The target was the sulfur relay protein DsrH from Gammaproteobacteria.

Target sequence: MTTLHIVRQSAFTTSDFAQCLQTVKDSDCIVFTDDGCYNLTHPCIKQLSVQVELKAIIEHVNARAINLTNTKATTITMNELVALTFQTDRVITWQ

Starting minibinder: SEEAEELRELFKKAFEPYIQRAKKSGSRNAPEIEYYFDFLMEAIENGDYDKALDNFLKILDLIN

A model of the two together, with the target as the first chain:
């Protein structure tokens, strides 16, 4: 079973991503949206297994000027997020 | 726009079976799903993709 985790809030301000980290499994994918994109720069990102796929909405990353150079995250469009939610066995929204 | 039209079609294809199933079964969620679906379509038409995401995720919660 593969779970898609959608994280919309920053670990700098909420515990949502920390709770996601306790739940996420190696086969899962995390998509960062909105202020959740700041999690890519938060130290807790280092707790993730290298197996977990990381994605972020490109428009939200650009709006926040987040540098992806040293991350394994890829960017996706809104259309790609929608497709991903219907391709995944389960979706959890952390908000 | 072409992107908005593609996105609307994607959501229609994805959610129509669930909406019909909920209506047939008499699910209490059917009116609420249709409500958020209407707002989802309106948000896409207006180019408000952040609001579209909000409504999309609400529908997913109701289906699950």

All structures and binding outcomes here were computed predictions, not measurements.

## Design 1: P17→K

The sequence containing P17→K was predicted to bind more tightly and became the running best. Proline, in binder helix 1, had made no steady target contact, whereas lysine hydrogen-bonded to the target backbone at T85 and F86. Binder Y18 also gained a bond to that backbone. Removing proline may have steadied the helix too.

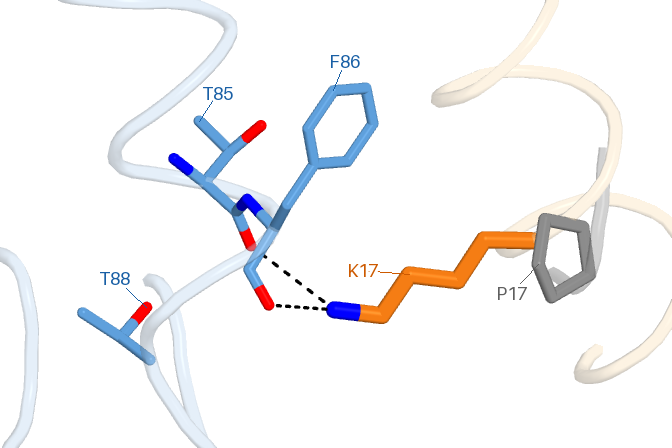
P17→K near target T85, F86 and T88 (blue), with the old side chain gray, the new one orange and the old binder laid onto the new pose. Here and below, any dashes link polar atoms that lie close in one sampled model; the text goes by what most predictions agree on, which may be fewer bonds.

## Design 2: A14→L + L57→Y

The A14→L + L57→Y variant was expected to bind on par with the running best and was set aside. Binder L14 reached target T85 as well as F86. In helix 3, Y57 gained a hydrogen bond to target T33 but gave up target I6 and Q95, so gains and losses may have cancelled.

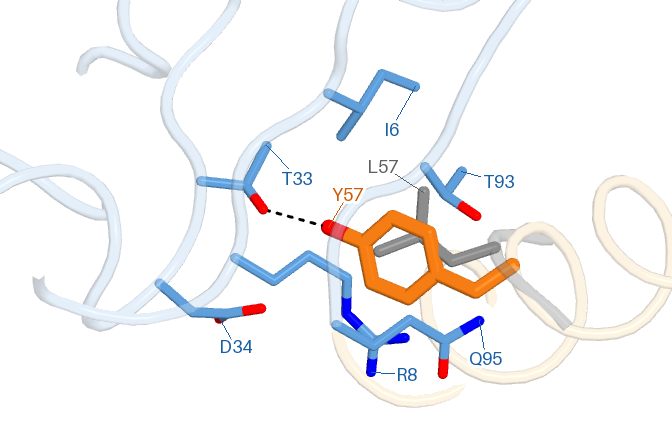
L57→Y among target I6, R8, T33 and Q95.

## Design 3: K13→I + L57→I

Relative to the running best, K13→I + L57→I greatly favored predicted complex formation, and both were kept. Binder I13 lay against target F86 as lysine had, offering the ring a wholly nonpolar neighbor. Binder I57 retained target I6 and R8 and traded a hydrogen bond with Q95 for contact with T93. Binder L10 and L60 also gained contact with target F86 and T85, respectively. Better packing probably helped, though neither mutation was tested alone.

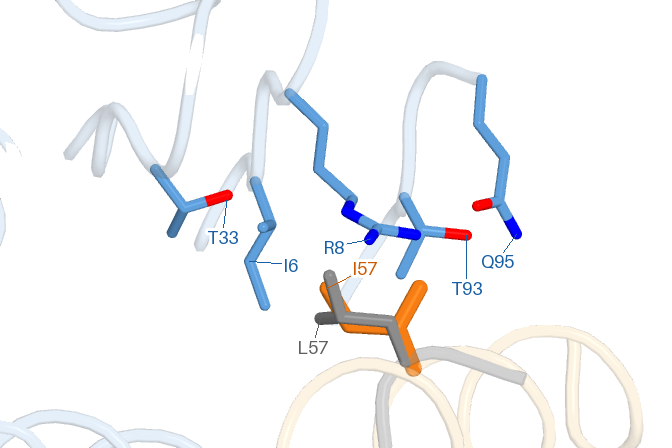
L57→I beside target I6, R8 and T93.

## Design 4: I13→W + I57→Y

In the modelled complex, I13→W + I57→Y was a strongly affinity-reducing change and was dropped. Binder W13 still met target F86, while Y57 exchanged target T93 for T33. Binder K17 and Y18 lost hydrogen bonds to the target backbone, suggesting that the added bulk shifted helix 1.

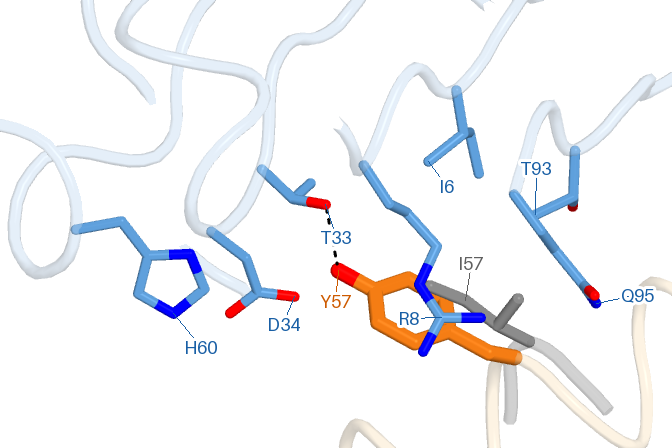
I57→Y among target I6, R8, T33 and T93.

## Design 5: L7→F + I13→M

Modelling said L7→F + I13→M greatly weakened the interface, so neither was kept. Binder position 7 still touched target M78 and N79, and position 13 target F86. However, binder L10 lost target V82 and F86, and binder L60 lost target T85. The cost apparently fell on packing elsewhere.

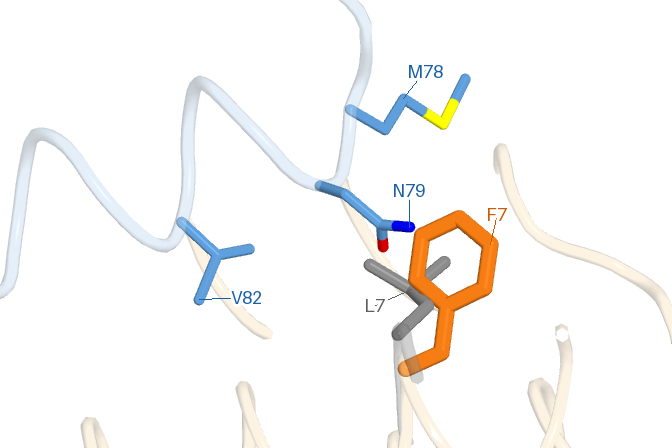
L7→F beside target M78, N79 and V82.

## Design 6: E6→Y + L10→G

The sequence containing E6→Y + L10→G was predicted to bind far more loosely and was discarded. Binder Y6 made fuller contact with target N79 than glutamate had. But where L10 had covered target N79, V82 and F86, glycine only grazed the latter two. It probably left a hollow and may have loosened the helix.

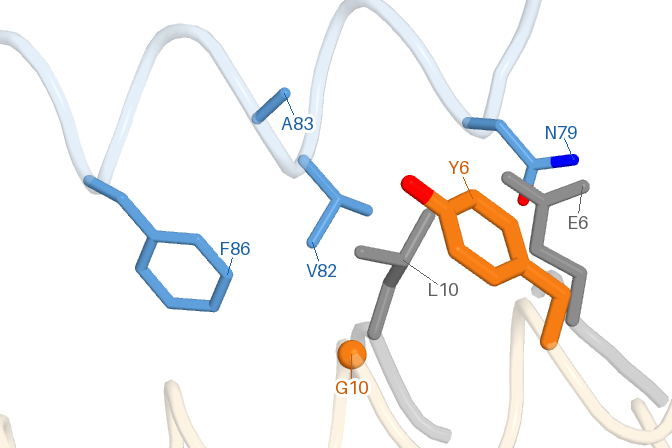
E6→Y + L10→G facing target N79, V82 and F86.

## Design 7: D54→W + F56→L

The D54→W + F56→L variant was expected to bind much more weakly than the running best, which stayed. Binder D54 had formed a salt bridge with target R8, and F56 had rested on target V82 and T85. The variant could not be placed reliably, so lost charge pairing and reduced packing were only plausible causes.

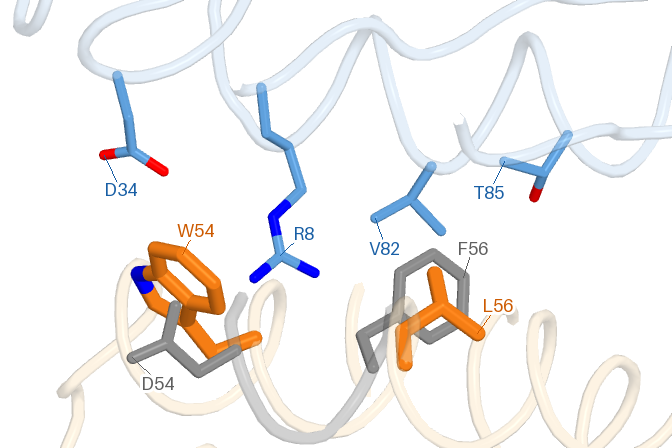
D54→W + F56→L with target R8, D34, V82 and T85.

## Design 8: L7→M + I13→M

Relative to the running best, L7→M + I13→M strongly disfavored predicted complex formation and was rejected. Both methionines kept their predecessors' partners, yet binder L10 lost target F86 and binder L60 lost target T85. Design 5 shared these losses and I13→M, casting suspicion on that flexible side chain without isolating it.

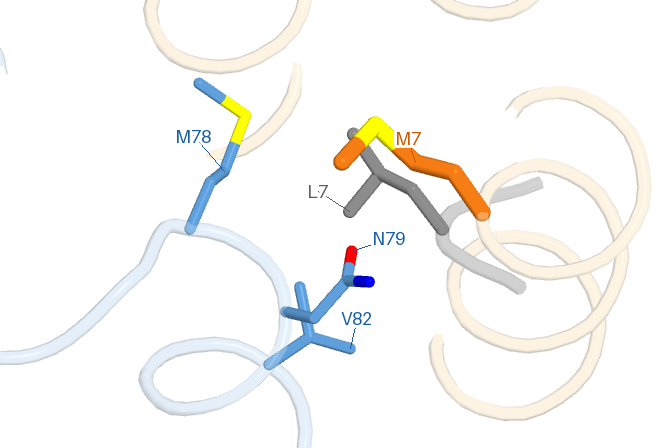
L7→M beside target M78, N79 and V82.

## Design 9: D50→I + L60→A

D50→I + L60→A sharply reduced computed affinity and was not kept. Binder D50 had sat near the like-charged target D34, while L60 had lain across target T85, V91 and T93. No dependable pose emerged, but any relief of repulsion was presumably outweighed by losing aspartate's polarity, leucine's reach or both.

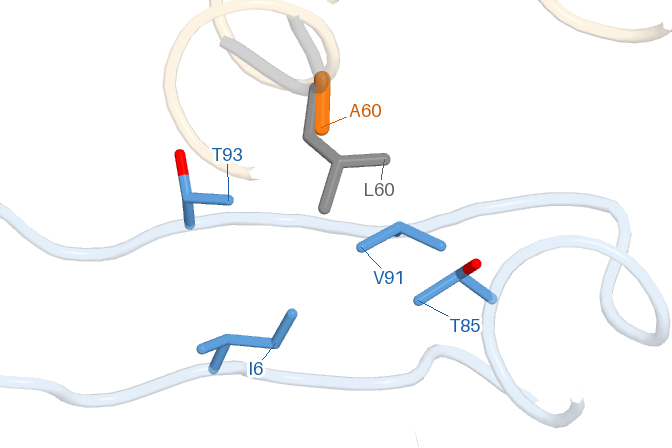
L60→A near target T85, V91 and T93, with the variant laid onto the earlier pose.

## Design 10: F11→Y + E45→D

Modelling said F11→Y + E45→D strengthened the interface, and the pair joined the running best. Binder Y11 leaned on target V82 just as phenylalanine had, and position 45, in helix 2, had no steady target contact before or after. Binder L53 lost target M78. These contacts did not explain the gain.

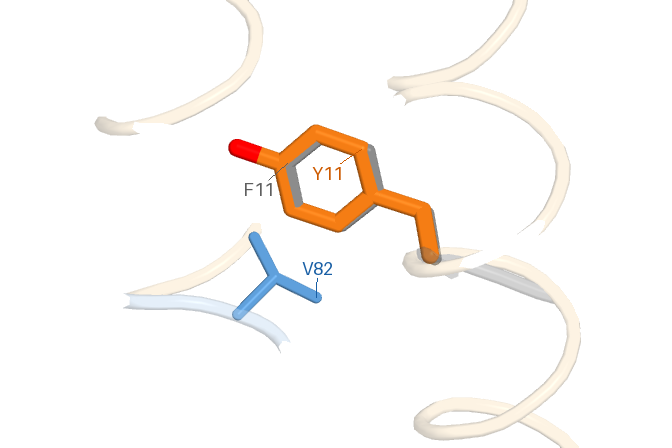
F11→Y beside target V82.

## Design 11: L10→H + Y11→K

The sequence containing L10→H + Y11→K was predicted to bind much more loosely and was dropped. Both original residues had covered target V82, with binder L10 also reaching target N79 and F86. The new pose was uncertain, but polar and charged replacements probably suited this largely hydrophobic patch poorly.

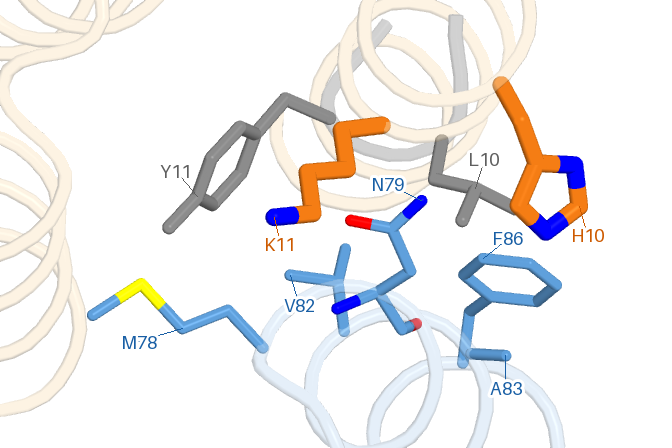
L10→H + Y11→K near target N79, V82 and F86, with the variant laid onto the earlier pose.

## Design 12: A14→M + Y18→E

The A14→M + Y18→E variant was expected to bind far more weakly than the running best and was discarded. Binder A14 had nestled against target F86, and Y18 had hydrogen-bonded to the backbone of target T85. No trustworthy pose resulted. Since leucine had fitted at position 14 in design 2, losing tyrosine seemed the likelier cause.

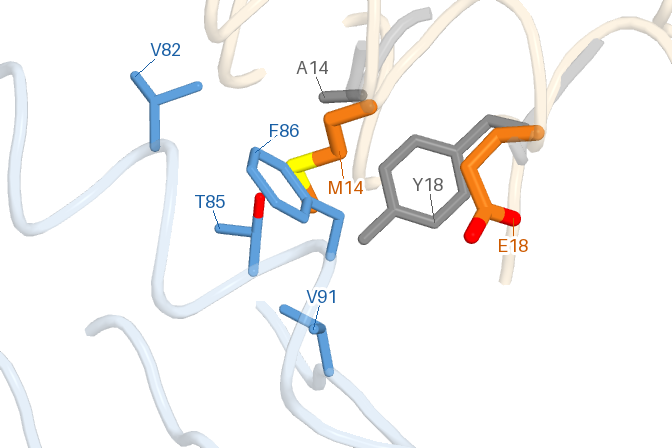
A14→M + Y18→E near target T85 and F86, with the variant laid onto the earlier pose.

## Design 13: D50→P

Relative to the running best, D50→P heavily disfavored predicted complex formation and was rejected. Despite lying near target D34, the aspartate had hydrogen-bonded to target H60. Proline's side chain could not supply that bond and may have distorted helix 3, though the pose was too uncertain to tell.

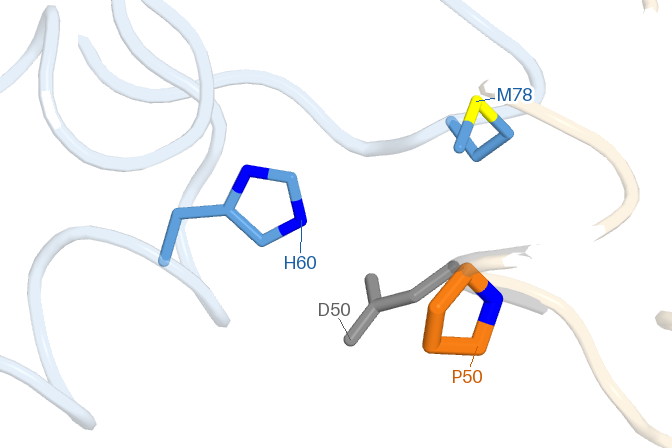
D50→P with target H60 and M78.

## Design 14: L53→I

L53→I was computed to be a strongly affinity-reducing change and was left behind. Leucine had pressed against target T33, while the isoleucine variant found no convincing placement. The two residues are isomers, so branching closer to the backbone may have spoiled the fit here.

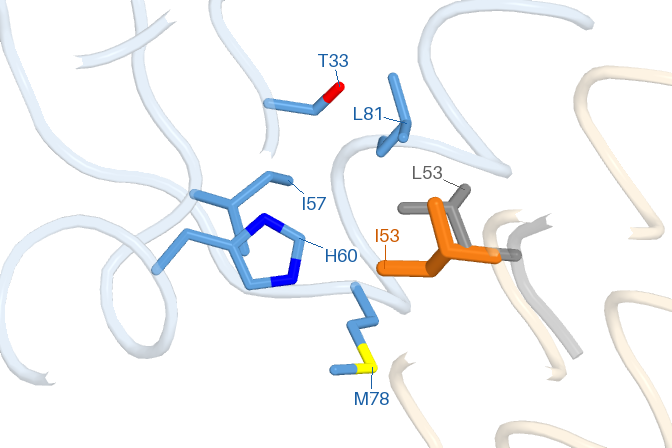
L53→I among target T33, M78 and L81.

## Design 15: Y49→R

Modelling said Y49→R severely weakened the interface, so tyrosine stayed. Its ring, in binder helix 3, had rested against target M78. Arginine's contacts could not be established, but a flexible, charged side chain was probably a poor partner for methionine.

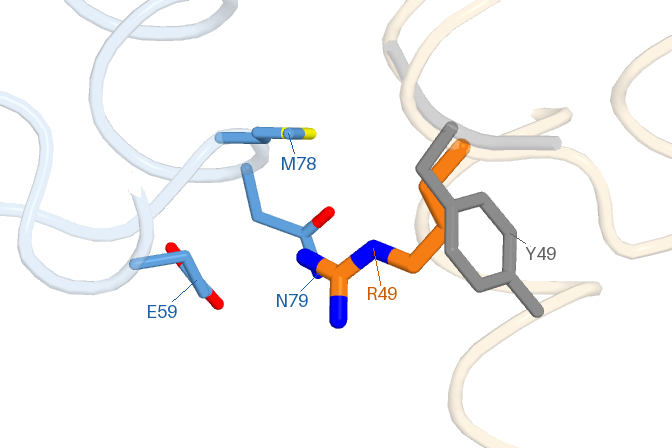
Y49→R with target E59, M78 and N79.

## Design 16: E3→Y + L10→V

The sequence containing E3→Y + L10→V was predicted to bind about as tightly as the running best and was not adopted. Binder position 3 merely brushed the target in either form. Binder V10 preserved contact with target N79, V82 and F86 and added A83, suggesting that a smaller hydrophobic residue could serve here.

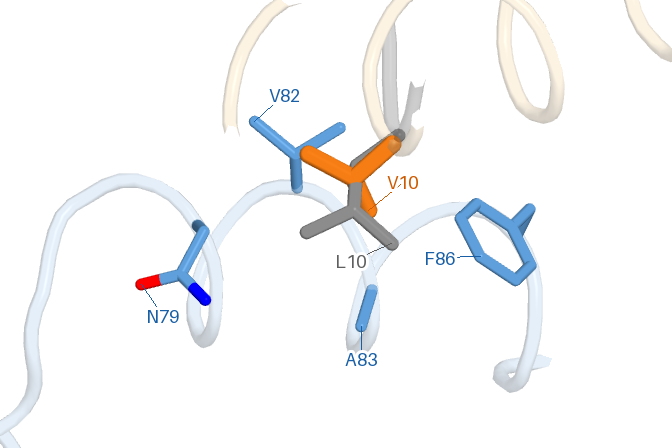
L10→V facing target N79, V82, A83 and F86.

## Design 17: K58→E

The K58→E variant was expected to bind more strongly than the running best and replaced it. Lysine, in binder helix 3, had lacked a steady target contact, while glutamate lightly touched target R8 and Q95. No salt bridge appeared, but reversing the charge near arginine plausibly improved longer-range attraction.

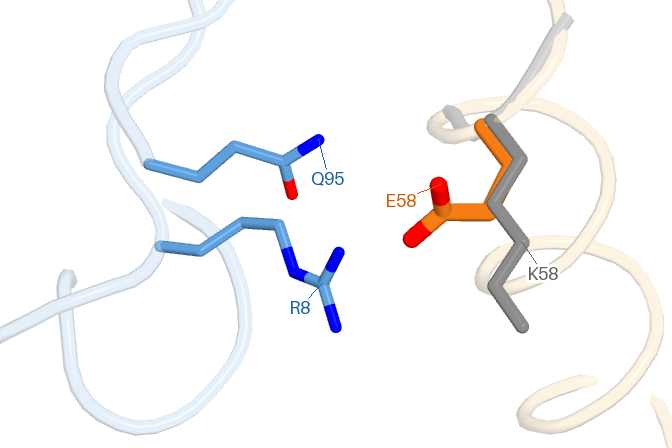
K58→E near target R8 and Q95.

## Design 18: E5→K + N29→Y

Relative to the running best, E5→K + N29→Y strongly disfavored predicted complex formation and was dropped. Neither position steadily touched the target before or after. Binder L7, L53 and L60 lost target M78, T33 and V91, respectively, while other contacts formed. The effect seemed indirect, and its cause remained unclear.

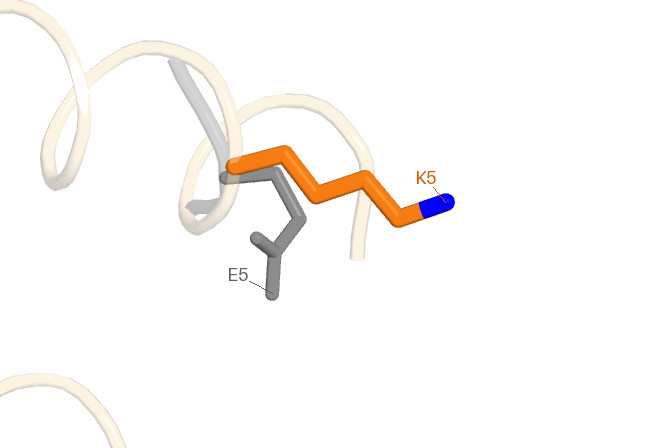
E5→K, with no target residue close enough to draw.

## Design 19: E16→K

E16→K was roughly neutral for predicted affinity and was not kept. Neither side chain at this helix 1 position made steady target contact, which probably let it tolerate the charge reversal.

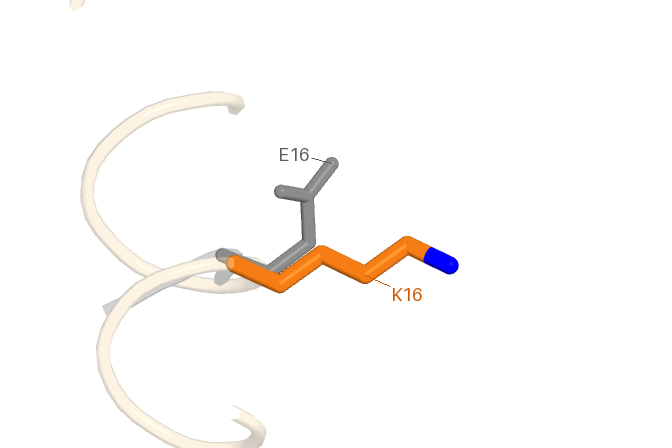
E16→K, with no target residue near enough to show.

## The final design and what DsrH wants

Design 17 was the best overall, with far better predicted binding than the start. It carried F11→Y + K13→I + P17→K + E45→D + L57→I + K58→E.

Final sequence: SEEAEELRELYKIAFEKYIQRAKKSGSRNAPEIEYYFDFLMEAIDNGDYDKALDNFIEILDLIN

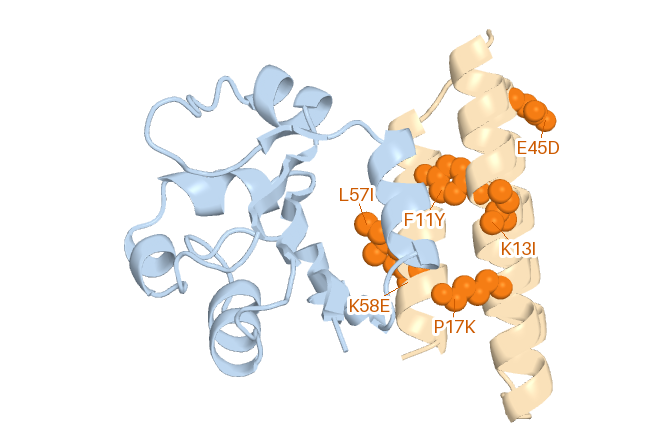
The final complex, with the target pale blue, the binder pale orange and side chains that differ from the start as orange spheres.

On binder helix 1, the predictions favored a largely hydrophobic face over target M78, V82 and F86: leucine at 7, leucine or valine at 10, an aromatic ring at 11, isoleucine at 13 and alanine, or possibly leucine, at 14. Beside it, binder K17 and Y18 supplied long side chains able to donate hydrogen bonds to the target backbone at F86 and T85.

On helix 3, they favored closely fitted packing: Y49 on target M78, L53 on target T33, F56 on target V82 and T85, I57 on target R8 and T93, and L60 on target V91 and T93. Acidic binder residues completed this face, with D50 bonding to target H60, D54 pairing with target R8, and E58 lying near that arginine.

The predictions argued against proline at binder position 17 or 50, isoleucine at 53 and arginine at 49. Less certainly, because the mutations came in pairs, they discouraged glycine or polar residues opposite target V82, methionine or tryptophan at binder position 13, and giving up binder Y18, D54, F56 or L60. Even positions away from the interface were not always safe to change.